Interviewer: The target is a DUF306 domain-containing protein from Corynebacterium.

Its sequence is: MKRALLLAPVMLLAACSSPQQWHVVGVYTDPEAPVARNTGGASVTFSGSSFSGTTGCAEVSGEFEGDDTVRLHDVTVGDPGDCAGWGRHIHDQLVPLLHDDTEFTVTRPTDTDLVLTLLSDAVDAPAVKLRTW

The starting minibinder is: QPNYPREKLSRIDILIYFFDEIEELAAETGRSVEELEREFLRFVREELGPPERYEMSYEELSELFERFARRVRQ

Modelled complex:
Amino acid sequence: MKRALLLAPVMLLAACSSPQQWHVVGVYTDPEAPVARNTGGASVTFSGSSFSGTTGCAEVSGEFEGDDTVRLHDVTVGDPGDCAGWGRHIHDQLVPLLHDDTEFTVTRPTDTDLVLTLLSDAVDAPAVKLRTW
Amino acid sequence: QPNYPREKLSRIDILIYFFDEIEELAAETGRSVEELEREFLRFVREELGPPERYEMSYEELSELFERFARRVRQ
Repeated sequence: MKRALLLAPVMLLAACSSPQQWHVVGVYTDPEAPVARNTGGASVTFSGSSFSGTTGCAEVSGEFEGDDTVRLHDVTVGDPGDCAGWGRHIHDQLVPLLHDDTEFTVTRPTDTDLVLTLLSDAVDAPAVKLRTW
Repeated sequence: QPNYPREKLSRIDILIYFFDEIEELAAETGRSVEELEREFLRFVREELGPPERYEMSYEELSELFERFARRVRQ
């Protein structure tokens, strides 16, 4: 067993196997309001069929299934505590989307952008834009 | 692999597709992002008609935004 080979694969695996963090960069849940930008650090990491992350105020985790349309299950949202201000506003907009059986249409405008649009009959369905870097 | 939408797009999908371009246009013109977003949503409704799900190619989307941007710059 060559130790140099182990070090090289570990460095590559750390870069490739570390789940990419996707940052929430836009939230649009009210058709009468602009996209909420500057989202207070909300983010998510995907690992297999699992996700974990934060609303900026609370921890969030769960499972999903699908690819062009995903459905959530086993969703847990933690207590936001004393979170307030813009961060709490963003958290409050995300929470209605973070429950069991929520379905999204998934759009990938680029390799580093992801848009999740609530699957519904509404003309202006809520959407969340995420970006990784 | 193509990441552009193949499904019908809502007005909101179109707005968010141009998320960065709206910020750039705002910076270029001195307008607020919020103002441009409201104007773009109105523009989409005016150009495409009733708020339905739209089937649009990437070229059609780009042309739509370029027309909007040209109006804002004038």

Designer: All structures and binding outcomes here are computational predictions, and none has been measured.

Interviewer: What does I16W, in the binder's first helix, do?

Designer: It is predicted to improve binding. Isoleucine rests against the target's V115, A127 and K129. Tryptophan keeps those neighbours and also reaches target G26, V27, Y28, V35 and V128, so its broad ring may help by covering more of the strands. The binder shifts, gaining a hydrogen bond from its R11 to target Y28 while losing some contacts, including the bond from its D13 to target T117. This candidate becomes the reference.

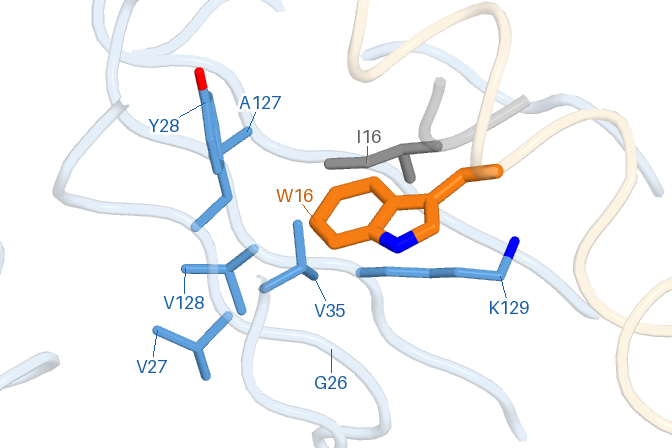
I16W is shown with target G26, V27, Y28, V35 and A127 to K129, with the old side chain gray, the new one orange and target residues blue. Here and below, any dashes link polar atoms that lie close in one sampled model; some don't hold up in repeat predictions, and the text doesn't count them.

Interviewer: And I12T, a turn earlier in that helix?

Designer: Predicted affinity falls sharply. The binder's I12 lies against target Y28, and with threonine there is no reliable bound pose. A smaller, more polar side chain may support that aromatic ring poorly in this setting. The reference keeps I12.

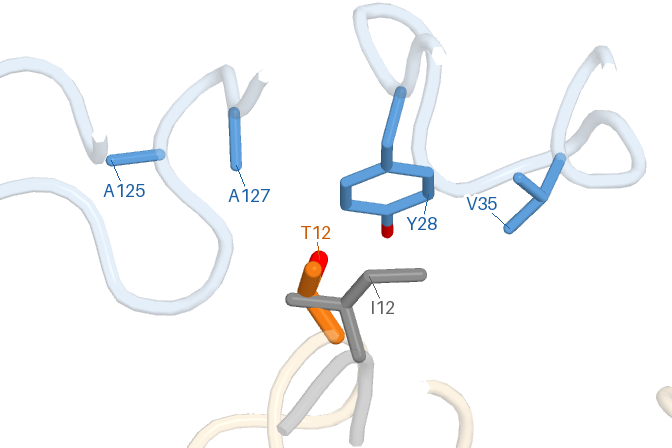
I12T is shown near target Y28, V35, A125 and A127.

Interviewer: What about returning to position 16 with W16Q?

Designer: The modelled interaction gets stronger. Glutamine gives up much of the ring's coverage but still touches target Y28 and V115, and its amide hydrogen-bonds to target K129. The pose moves again, bringing binder S10 against target D124 and binder R11 to target P31 and E32, although its bond to target Y28 goes. The new contacts may outweigh the lost bulk. Q16 is carried forward.

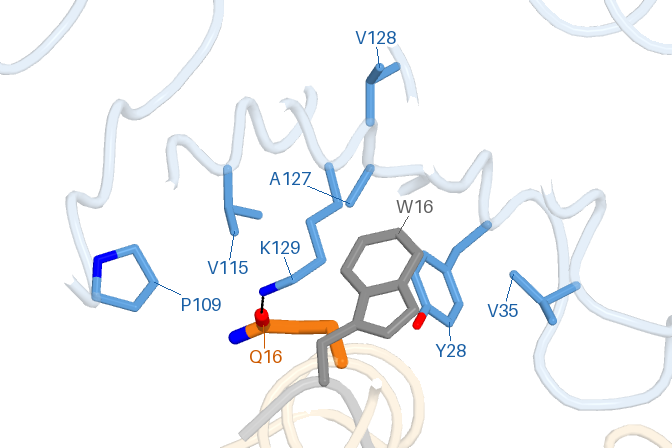
W16Q appears among target residues including Y28, V115, A127 and K129.

Interviewer: How do R11Q, I12V and I22M fare together in the first helix?

Designer: They are predicted to impair binding severely. Binder Q11 still hydrogen-bonds to target D124, but being neutral, it loses arginine's salt bridges to target E32 and D124. Binder V12 touches only target Y28, where isoleucine also reaches D30, P31 and D124. Position 22 merely grazes target R37 either way. A looser hold on the target's loops is a plausible cause, though no single mutation can be blamed.

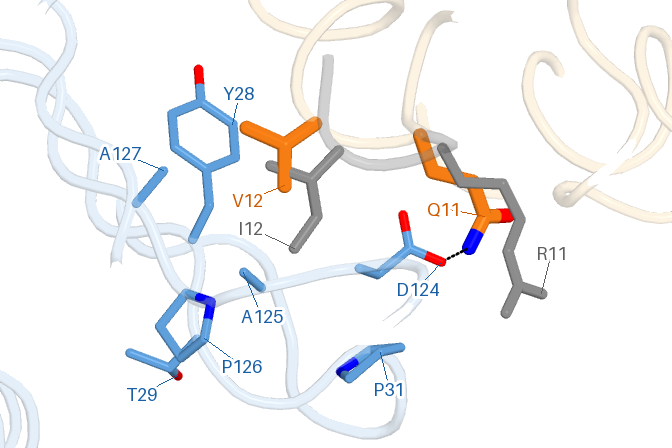
I12V and R11Q are shown with target residues including Y28, P31 and D124.

Interviewer: Suppose I22T and E23Q in the first helix come with E37K in the second.

Designer: The modelled interface deteriorates badly, with no dependable placement for the binder. In the reference, binder E23 and E37 both form salt bridges with target R37, which binder I22 only brushes. Neutralising one acid and making the other positive probably leaves that arginine in unfavourable surroundings.

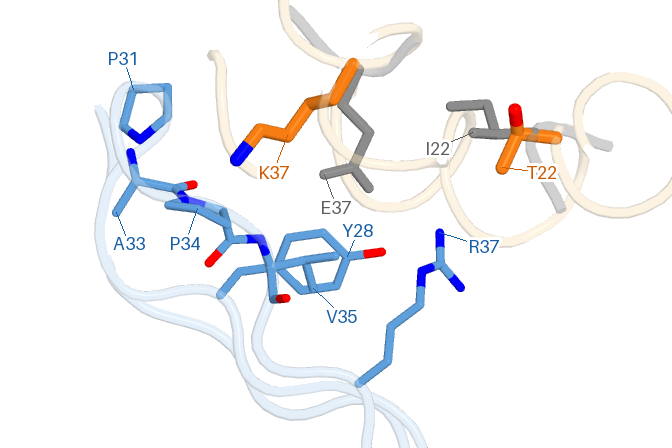
E37K and I22T are laid onto the reference pose near target P34, V35 and R37.

Interviewer: What does I12T do now that the binder carries Q16?

Designer: Again, predicted affinity drops steeply. Threonine stays against target Y28 but loses isoleucine's contacts with target D30, P31 and D124, and binder L41 also parts from target P31. In this background, isoleucine's extra reach seems to help hold those loops, so it stays.

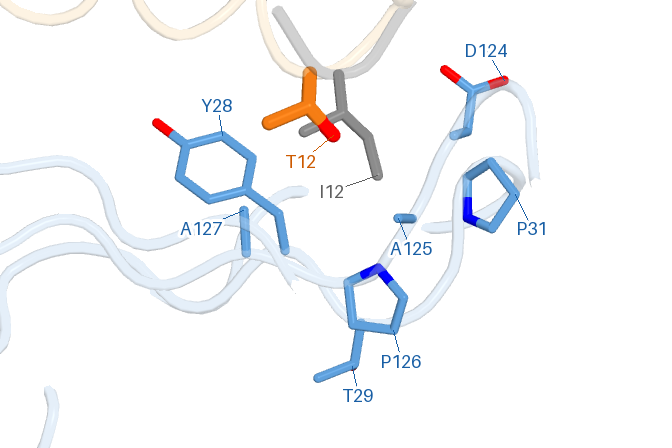
I12T is drawn with target residues including Y28, P31 and D124.

Interviewer: And the first-helix combination I12E, Q16L and F19R?

Designer: That is predicted to diminish binding greatly, and no convincing complex emerges. The reference sets binder I12 against target Y28 and nearby loops, and binder F19 against target V25, R37 and K129. Both nonpolar side chains become charged, while leucine cannot make binder Q16's hydrogen bond to target K129. Any of these could contribute.

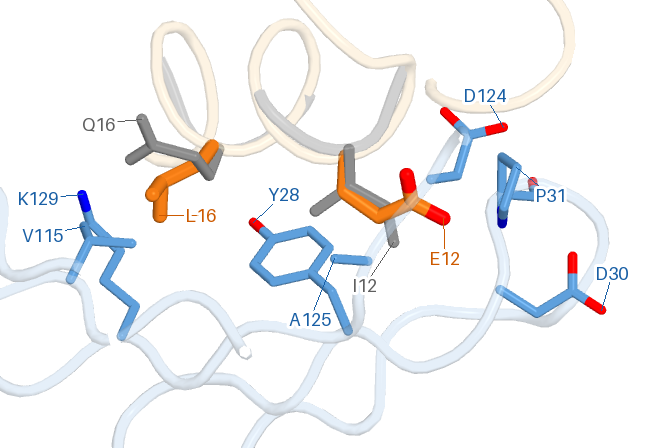
I12E and Q16L are overlaid on the reference pose beside target Y28, V115, D124 and K129.

Interviewer: What happens with R11I alone?

Designer: The modelled interaction becomes far weaker, and the pose is uncertain. Binder R11 lies against target P31 and pairs with the acidic target residues E32 and D124. Isoleucine has neither the charge nor the length to span them, which may explain the loss.

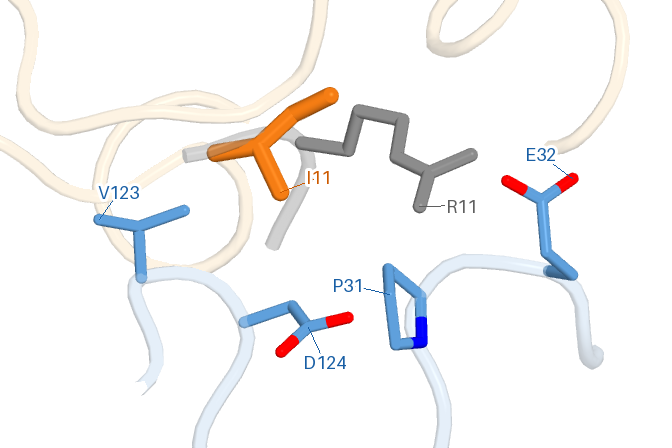
R11I is shown with target P31, E32, V123 and D124.

Interviewer: How about R11L and I12E, with L41Y in the second helix?

Designer: Predicted affinity falls a long way, with no trustworthy pose to inspect. Leucine cannot form binder R11's salt bridges, and glutamate puts a negative charge where binder I12 meets the target's acidic D30 and D124. Tyrosine adds bulk where binder L41 touches target P31. Charge repulsion is plausible, but the effects cannot be separated.

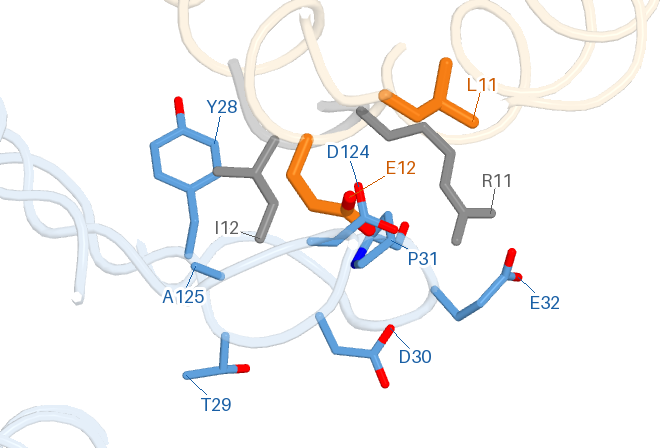
I12E and R11L are placed on the reference pose near target Y28, D30, E32 and D124.

Interviewer: What comes of Q16L, F19L and R38Y?

Designer: The modelled interface gets much worse. Binder L16 retains target V115 but loses Y28 and the hydrogen bond to K129. Binder L19 retains target K129 but loses V25 and R37. In the second helix, binder Y38 finds target P34, where arginine has no consistent partner. However, the pose shifts, and binder S10 and R11 lose packing against target D124. The added contact apparently cannot compensate.

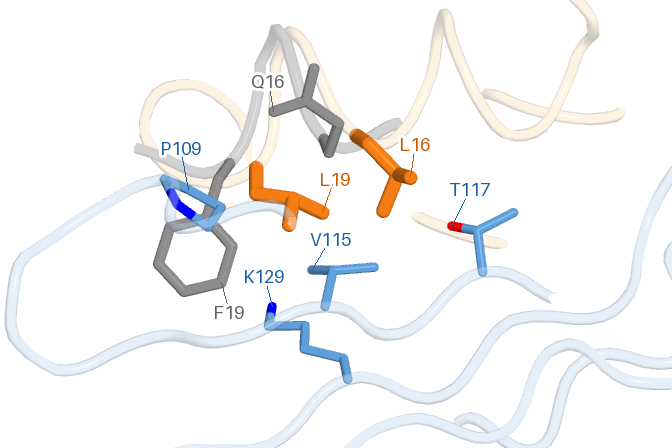
F19L and Q16L are shown by target P109, V115, T117 and K129, with the old binder laid onto the new pose.

Interviewer: And a candidate carrying S10P, D20S and E34H?

Designer: It is predicted to impair binding heavily, and its position on the target is unresolved. In the reference, binder S10, in the loop before the first helix, touches target D124. Binder D20 forms a salt bridge with target R131, and binder E34, in the second helix, rests on target P34. Losing that bridge or constraining the loop with proline could matter, as could the histidine.

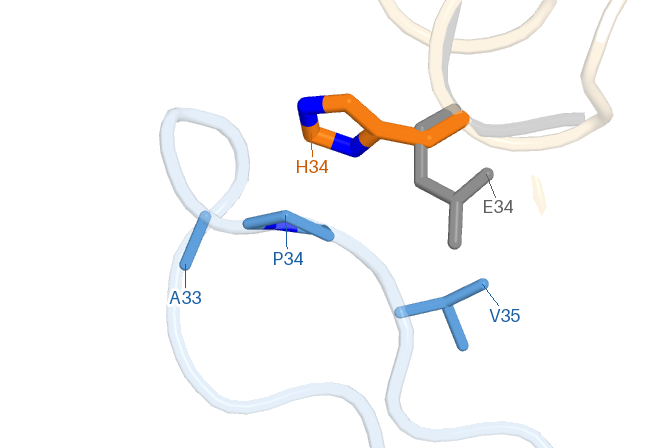
E34H is superimposed on the reference pose beside target A33, P34 and V35.

Interviewer: What does R11K do?

Designer: Predicted affinity falls sharply, and no reliable pose remains. Lysine keeps the positive charge, so charge alone seems insufficient. Arginine's longer side chain ends in a flat group with several hydrogen-bond donors, which may let it engage target E32 and D124 together. That fits the isoleucine, leucine and glutamine candidates too.

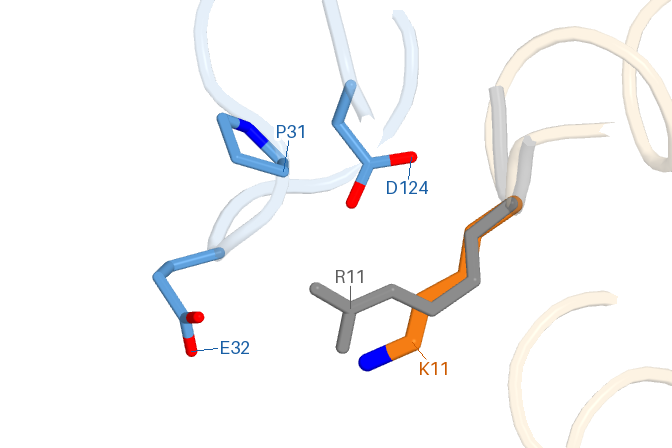
R11K appears next to target P31, E32 and D124.

Interviewer: How do L15Q, D20F and E23R, all in the first helix, turn out?

Designer: The modelled interaction weakens drastically, leaving no credible arrangement. Binder L15 normally offers a nonpolar surface to target Y28, while binder D20 and E23 pair with target R131 and R37, respectively. This candidate makes the first polar, removes both acids and puts a positive charge near target R37. The damage may well be shared.

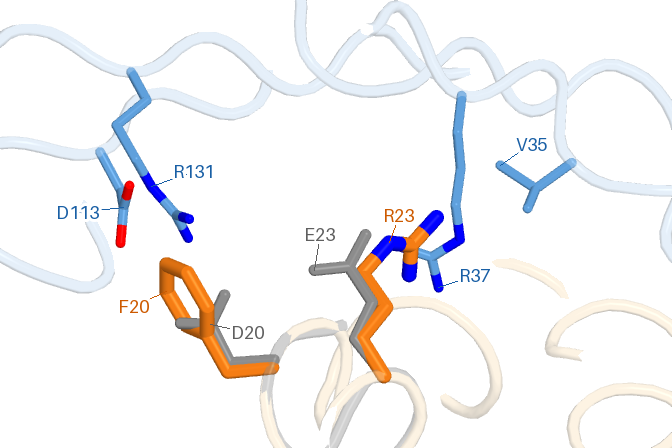
D20F and E23R are laid onto the reference pose with target V35, R37, D113 and R131.

Interviewer: What about V33A in the second helix?

Designer: It is predicted to diminish binding greatly. Alanine still touches target R37, as valine does, but binder I12 loses target D30 and P31. The smaller side chain might alter how the helices sit, though the local contacts do not explain so large an effect. The Q16 design remains the reference.

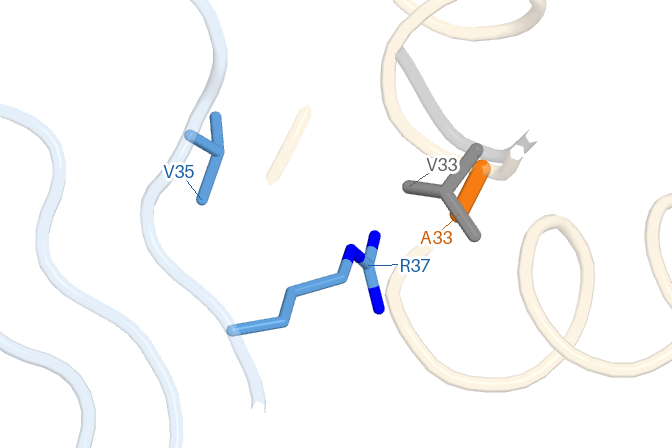
V33A is shown beside target V35 and R37.

Interviewer: And I12T, Q16I and E37D together?

Designer: Predicted affinity rises substantially, making this the new reference. Binder T12 packs only against target Y28 but gains a backbone hydrogen bond to target D124. Binder I16, the original residue, touches target Y28 and V115 without glutamine's bond to K129. The shorter binder D37 keeps both the contact with target V35 and the salt bridge to target R37. Nearby, binder R38 and L41 settle against target P34, and L41 also meets target A33. Meanwhile binder E34 leaves target P34, and binder R11 loses some packing.

Since I12T alone twice lowers predicted affinity, its effect appears to depend on its companions. Perhaps the combination seats the second helix better, but no candidate isolates the cause.

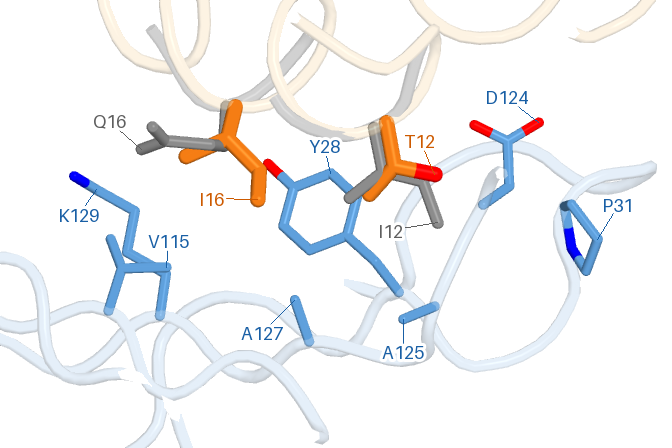
I12T and Q16I are drawn with target residues including Y28, V115, D124 and K129.

Interviewer: From that reference, what does F19R do?

Designer: The modelled interface deteriorates severely, with no well-defined pose. Binder F19 lies among target V25, R37 and K129 and makes a backbone hydrogen bond to that R37. An aromatic ring can rest along the carbon chains of those basic residues, whereas arginine probably meets repulsion from their charges.

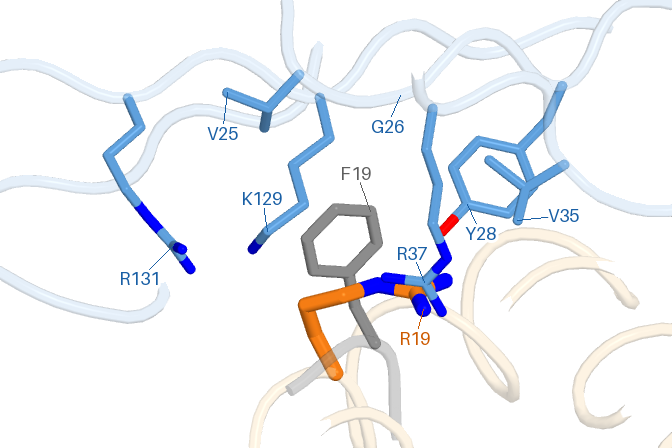
F19R is overlaid on the reference pose among target residues including V25, R37, K129 and R131.

Interviewer: And F19M?

Designer: Predicted affinity is again far lower. Methionine keeps phenylalanine's partners and adds target G26 and V35, but the binder shifts. It gains contacts with target T117, A125 and A127, while its S10 leaves target D124 and its R11 loses the salt bridge to target E32 and the backbone bond to target D124. The rigid ring may hold a pose that matters more than extra contacts. F19 stays.

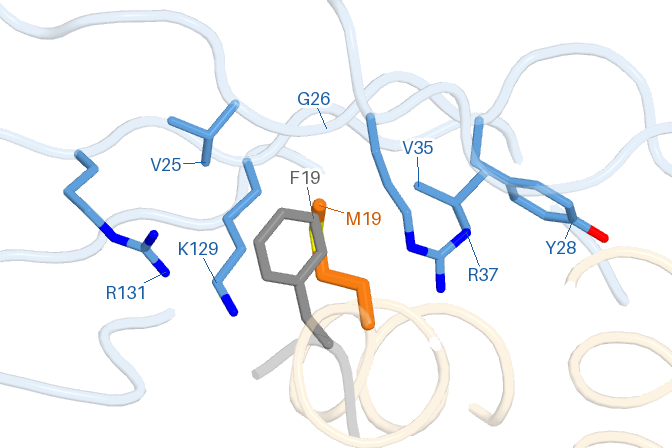
F19M is shown with target residues including V25, G26, V35, R37 and K129.

Interviewer: What is the result for V33L?

Designer: Predicted binding is essentially unchanged. Leucine touches target R37 just as valine does, although binder E23 loses its salt bridge to that arginine. Taken with V33A, this suggests the position tolerates a larger nonpolar side chain better than a smaller one. The reference keeps V33.

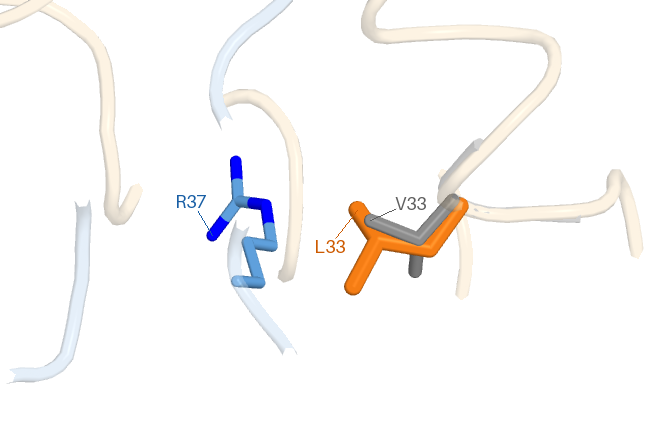
V33L appears beside target R37.

Interviewer: Which design comes out best overall?

Designer: The candidate made with I12T, Q16I and E37D, which is predicted to bind far better than the start and has a confidently modelled interface. Because position 16 returns to isoleucine, it differs from the start only by I12T and E37D.

Its sequence is: QPNYPREKLSRTDILIYFFDEIEELAAETGRSVEELDREFLRFVREELGPPERYEMSYEELSELFERFARRVRQ

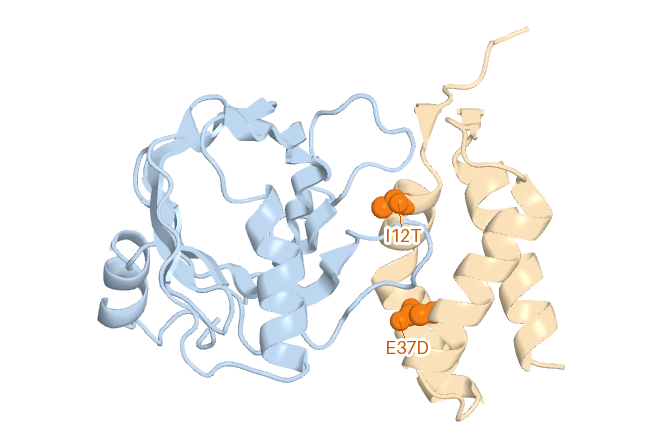
The final complex is shown with the target pale blue, the binder pale orange and the side chains changed by I12T and E37D as orange spheres.

Interviewer: So what does this target want from a binder?

Designer: The predictions favour a nonpolar centre flanked by matched charges. In the centre, binder L15 and I16 cover target Y28, with I16 also on target V115, and phenylalanine at 19 sits among target V25, R37 and K129. At one end, arginine at binder position 11 bridges target E32 and D124, and binder R45 also pairs with that E32. At the other, acids at binder positions 23 and 37 meet target R37, with valine or leucine at 33 alongside, and binder D20 pairs with target R131. Binder R38 and L41 add packing around target P34.

Binder positions 12, 16 and 37 are best judged together: the models favour threonine at 12 alongside I16 and D37, but isoleucine in the other backgrounds. They argue against replacing binder R11 or F19, even with similar residues, and against shrinking V33. Less directly, since the evidence comes from combined mutations, they also disfavour an acid at binder position 12 and the removal or reversal of the negative charges facing the target's arginines.